Student: What is the target?

Tutor: A nucleotidyltransferase domain-containing protein from Myxococcota, possibly just one domain of it.

Student: And the site?

Tutor: It spans a helix bearing Tyr113, Trp120 and Arg123, the stretch from Asp71 to Leu76, and a patch around Phe24. Nothing is measured in a lab: all structures and effects are computer predictions.

Student: We start with a three-helix, 82-residue minibinder.

Target: MSEVVRALRDALRGRPEVRLAVLFGSFARGTADARSDVDIAVSAPAVDVFSLARDLSEACGREVDVVTLDDPGVPLLSALVRDGVPIHEGRRGAYAEWRSRALSTLEIDLPWYHRMRDAWLSRVAGGR

Starting binder: SEEALAAALAKRARKAVKRLIDAVEAEAKKPGKSEEDDEIDKELARVLRKQRRDIDRVPKNPDFGEDILEELEDFVDELDAQ

Predicted structure:
Amino acid sequence: MSEVVRALRDALRGRPEVRLAVLFGSFARGTADARSDVDIAVSAPAVDVFSLARDLSEACGREVDVVTLDDPGVPLLSALVRDGVPIHEGRRGAYAEWRSRALSTLEIDLPWYHRMRDAWLSRVAGGR
Amino acid sequence: SEEALAAALAKRARKAVKRLIDAVEAEAKKPGKSEEDDEIDKELARVLRKQRRDIDRVPKNPDFGEDILEELEDFVDELDAQ
């Protein structure tokens, strides 16, 4: 378990184009088993996430699934805030800055989404 | 298993979100709506498409699948109750 994460940290250290990498899912929760894939969310706008996933998989010996931190939906963002473990920061403070923005986004966007949903449902019910 | 549960939840969530996207987009095509109603339709479609994208990206996380599914199925249930 720690050997997989260590290999990932080492591989990411050679990738300055990755601004932030956050481990989530079973590896971040400590519930991974021998068959578990590794879930990583990245901020790396110049990087092909499929190529990165392949390279990280080769480095750590597990299948690595990579998702972008660019414009995540609320459910993904919520999971990252709850369980996410930073494993790479391209510069000092990258995770803290990202997390602060993520918390602010959740505080605003979830109630707004629910208000839009409720307004839409009321209109459809009223005008059927 | 954790993976099997996540896949099952994701499959249900994909079905729910497709139904919602279809309904929101059908409503968005109707003429004569206020600017506010047009914006709501546009923004709901955008949010639902983003959630669909995220479902396809993170199928192995059952907590993620459970959160998405609860939200989407609650929305479907309210739509069906109309």

What do the binder mutations K33M, Q51P, D54N and E78L do together?

Tutor: Predicted binding is far weaker, with no reliable placement on the target. Originally, binder Gln51 touches target Pro75, and binder Asp54 hydrogen-bonds to target Gly73's backbone. Proline may disrupt helix 2, but no mutation is isolated.

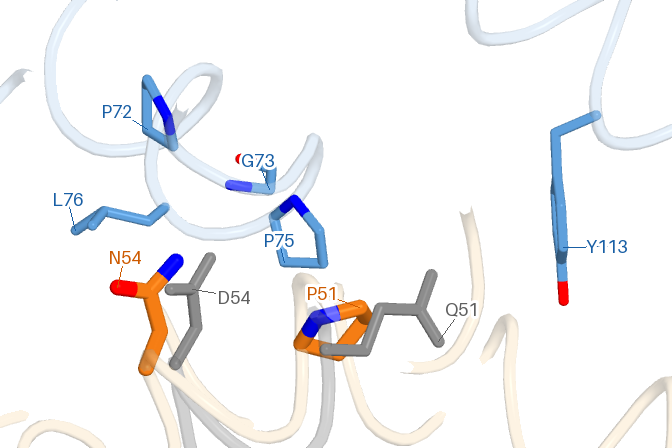
D54N and Q51P overlaid on the earlier pose near target Gly73, Pro75 and Leu76, with old side chains gray, new ones orange and target residues blue. In every panel, a dashed line is a polar contact in that particular model; the text follows the consensus of the predictions, so the two can differ.

Student: What about E43Q, in helix 2?

Tutor: Computed binding is essentially unchanged, so the start remains the running best. Glutamine keeps glutamate's contact with target Met116 and adds Trp112, suggesting the charge matters little here.

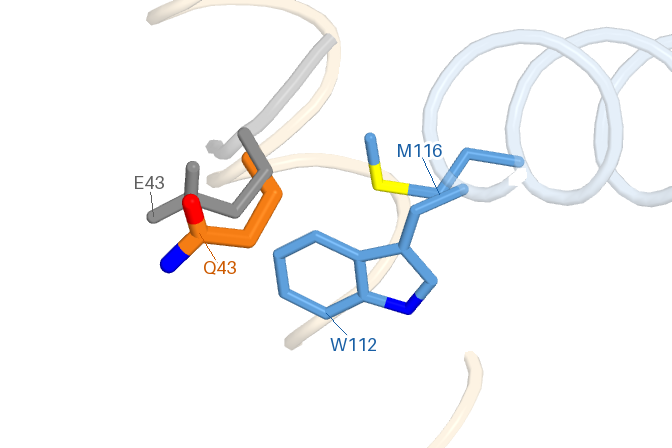
E43Q beside target Trp112 and Met116.

Student: And D54H, K60Y, D67Y and E78F?

Tutor: They are expected to hurt badly, and the binder finds no convincing position. Rings replace four charged side chains, including Lys60, which paired with target Asp37 and Asp65, and Asp67, which paired with target Arg82. Lost pairings or added bulk could be responsible.

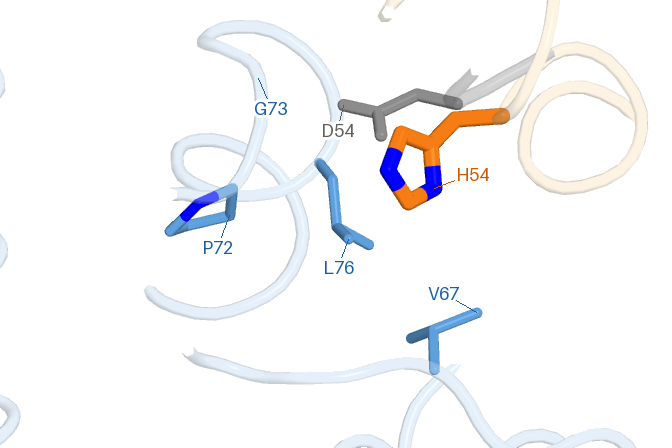
D54H near target Val67, Gly73 and Leu76.

Student: How does I40M fare?

Tutor: Predicted binding is much stronger, making this the running best. Isoleucine in helix 2 only grazed the target, whereas methionine rests against target Ala119 and Trp120. Its longer, flexible chain probably reaches nonpolar surface that isoleucine cannot.

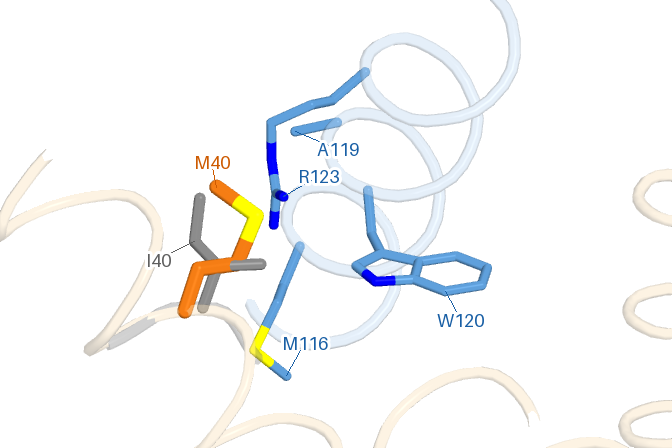
I40M among target Met116, Ala119, Trp120 and Arg123.

Student: What if L44I, Q51W, D67E and I68L are added?

Tutor: Computed binding goes up, and all four join the running best. Trp51 extends glutamine's contact with target Pro75 to Gly73 and Tyr113. The longer Glu67 keeps the salt bridge to target Arg82 and gains a hydrogen bond to Ser78. Ile44 trades target Tyr113 for Met116, while Leu68 stays on Pro75. This trial cannot apportion the credit.

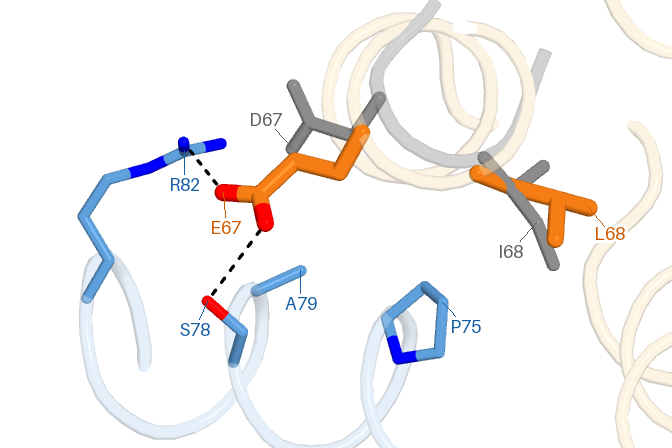
D67E and I68L near target Pro75, Ser78 and Arg82.

Student: Next, E27F, N61I, L68V and D74E?

Tutor: That is expected to be a weaker binder. Phe27 still touches target Trp120 and Val124 but loses glutamate's salt bridge to Arg123. Ile61, in a loop, gives up asparagine's hydrogen bond to target Asp39. These polar losses may outweigh any added nonpolar contact.

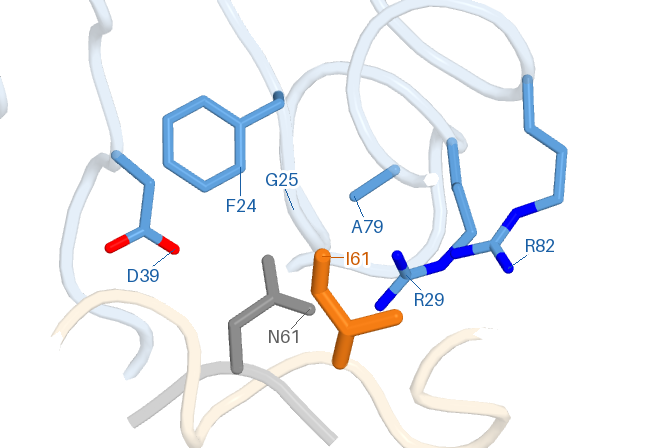
N61I near target Phe24, Asp39 and Ala79.

Student: What of E43P, F64Y, L68A and E71V?

Tutor: Computed binding goes down sharply. Tyr64 and Ala68 still touch target Pro75, but Val71 loses glutamate's hydrogen bond to target His114, and two salt bridges to target Arg123 disappear. Proline distorting helix 2 is one possible cause.

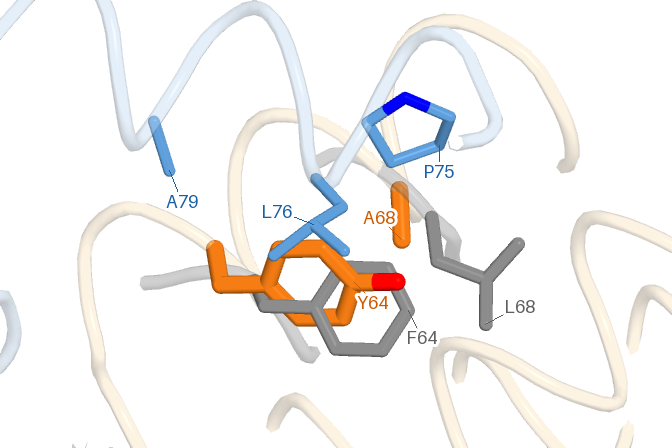
F64Y and L68A by target Pro75, Leu76 and Ala79.

Student: And E2R, at the beginning of helix 1?

Tutor: It is expected to hurt considerably. Binder Glu2 forms a salt bridge with target Arg29; arginine puts two positive charges together instead, so repulsion probably replaces attraction.

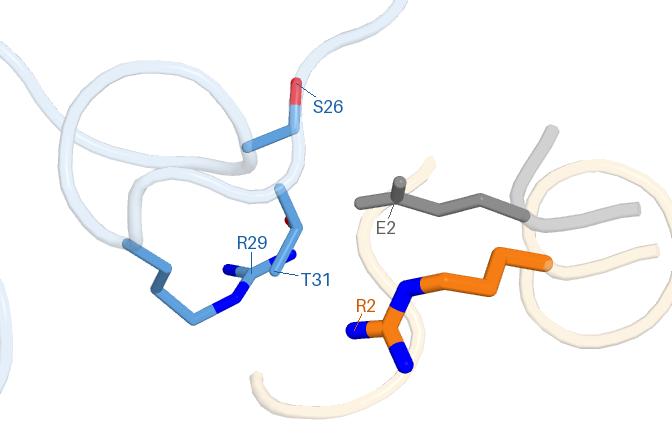
E2R near target Ser26, Arg29 and Thr31.

Student: What does R57K do?

Tutor: Predicted binding is weaker. Arginine in helix 2 lies against target Val67, which lysine hardly reaches. The charge is the same, so arginine's length and flat tip likely matter.

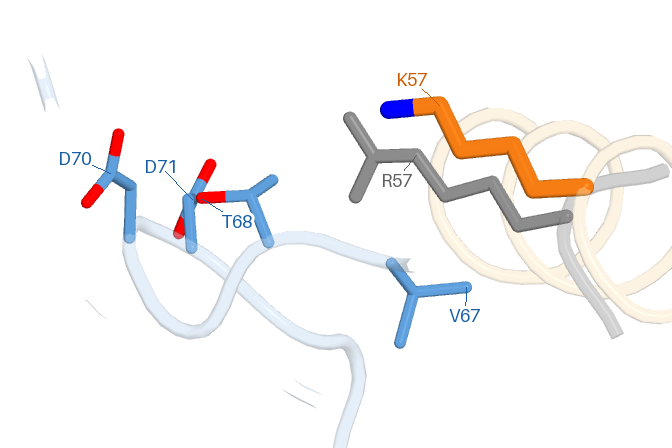
R57K near target Val67, Asp70 and Asp71.

Student: How about W51Y?

Tutor: Computed binding goes down a long way. Tyrosine keeps target Gly73 and Pro75 but loses Tyr113. Tryptophan's larger double ring apparently bridges these two parts of the site.

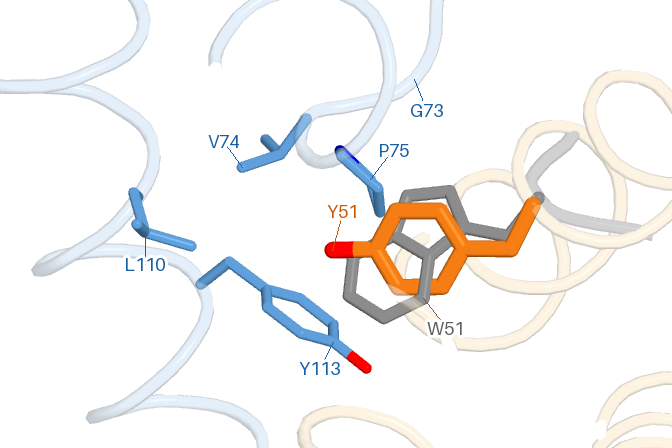
W51Y among target Gly73, Pro75 and Tyr113.

Student: And D37N, D41I, E43P and E78K?

Tutor: Expect a much weaker binder. In helix 2, Asp37 and Asp41 both formed salt bridges with target Arg123, and Asp41 also hydrogen-bonded to target Trp120. Their neutral replacements lose these bonds, though the proline could also contribute. Lys78 keeps glutamate's contact with target Leu121.

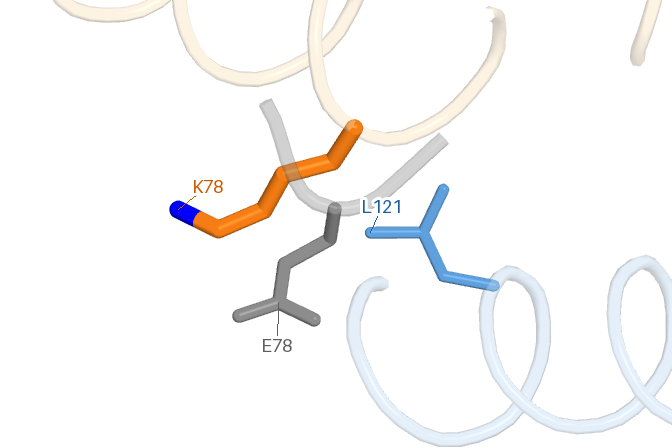
E78K beside target Leu121.

Student: What happens with V58L?

Tutor: Predicted binding is far weaker. This loop valine nestles among target Phe24, Val67 and Leu76, while leucine retains only Leu76. Both are nonpolar, so the larger shape presumably fits poorly.

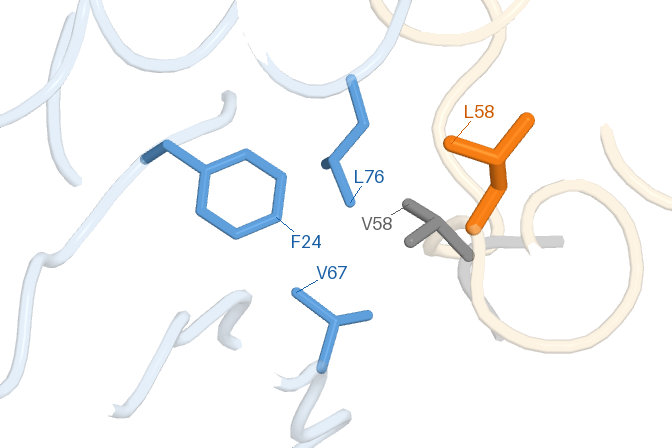
V58L among target Phe24, Val67 and Leu76.

Student: And R53Q?

Tutor: Computed binding goes down steeply. From helix 2, arginine holds target Asp71 through a salt bridge and a hydrogen bond to its backbone. Shorter, neutral glutamine makes no lasting contact, which likely explains the drop.

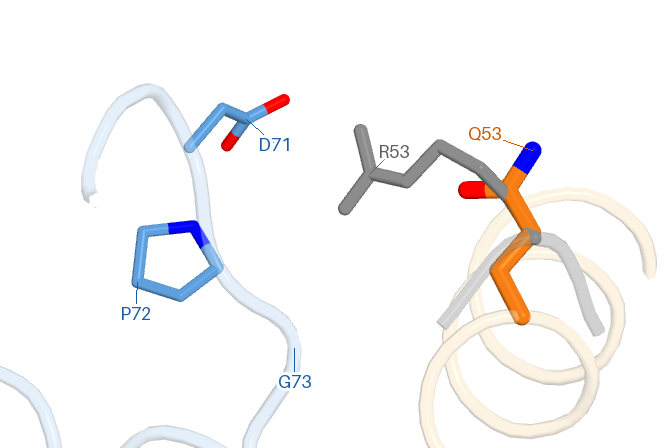
R53Q near target Asp71, Pro72 and Gly73.

Student: What about K50R, one helical turn away?

Tutor: It is expected to hurt greatly. Like lysine, arginine touches target Gly73 and pairs with Asp71, so its own contacts don't explain this. Binder Trp51, Asp54 and Asn61 each lose a contact, perhaps because the bulkier tip shifts the fit.

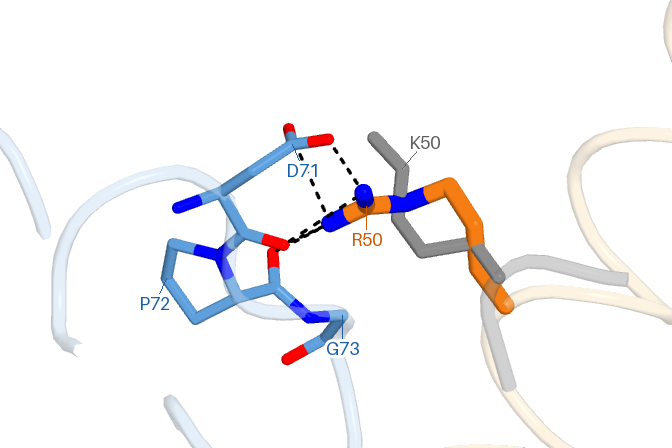
K50R near target Asp71, Pro72 and Gly73.

Student: How do N61T, L68I, E71L and Q82M fare?

Tutor: Predicted binding is much weaker, and no dependable complex emerges. Binder Asn61, Glu71 and Gln82 had hydrogen-bonded to target Asp39, His114 and Leu121's backbone, respectively. Replacing several polar anchors together may be too much.

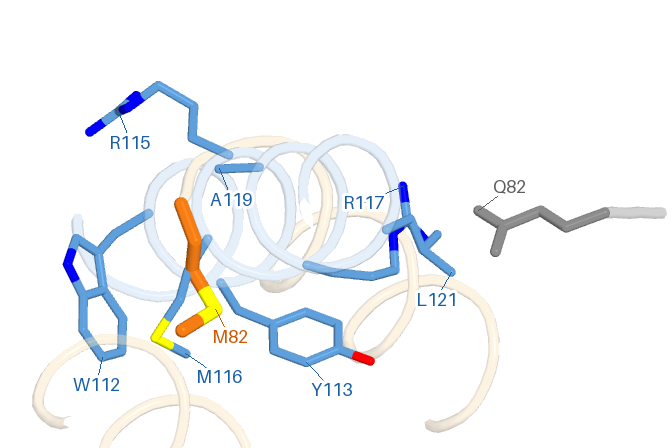
Q82M overlaid on the earlier pose, with target Met116, Arg117 and Leu121.

Student: And E71L alone?

Tutor: Computed binding stays about level, so it is not kept. Leucine in helix 3 exchanges the bond to target His114 for contacts with Pro75, Leu110 and Tyr113, seemingly an even trade. The previous trial's loss therefore probably involves its other mutations.

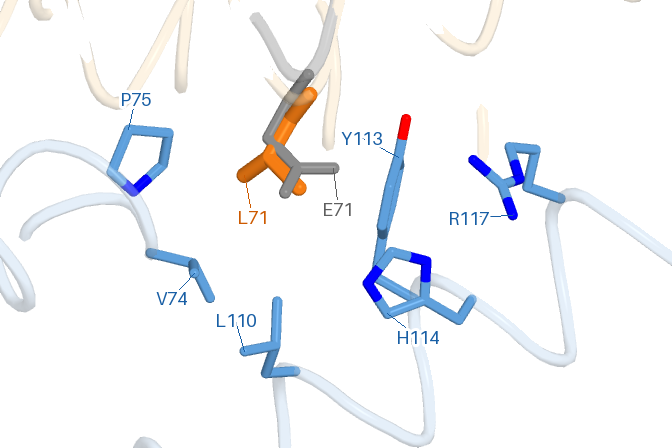
E71L among target Pro75, Leu110, Tyr113 and His114.

Student: Which design is best overall?

Tutor: The one carrying I40M, L44I, Q51W, D67E and I68L, expected to be a far stronger binder than the start.

Its sequence: SEEALAAALAKRARKAVKRLIDAVEAEAKKPGKSEEDDEMDKEIARVLRKWRRDIDRVPKNPDFGEELLEELEDFVDELDAQ

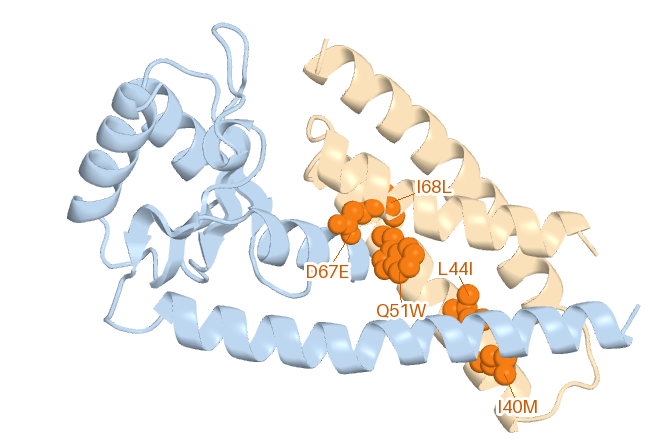
The final complex, target pale blue and binder pale orange, with side chains that differ from the start as orange spheres.

Student: So what does this target want from a binder?

Tutor: The predictions favor well-fitted nonpolar side chains: binder Met40 against target Trp120, Trp51 spanning target Pro75 and Tyr113, and compact Val58 beside target Phe24. Binder Ile44, Phe75 and Leu79 also cover target Trp120, while Phe64 and Leu68 cover target Pro75.

Around these, they favor complementary charges: binder Glu2 for target Arg29, and binder Lys50 and Arg53 for target Asp71. Binder Glu27, Asp37 and Asp41 face target Arg123, and binder Glu67 faces target Arg82, though these were changed only in groups. Binder position 43 tolerates glutamine, and 71 leucine.

They argue against a positive charge facing target Arg29, stripping polar anchors and, less certainly, proline in helix 2. Even similar side chains need care: K50R, W51Y, R57K and V58L all weaken predicted binding.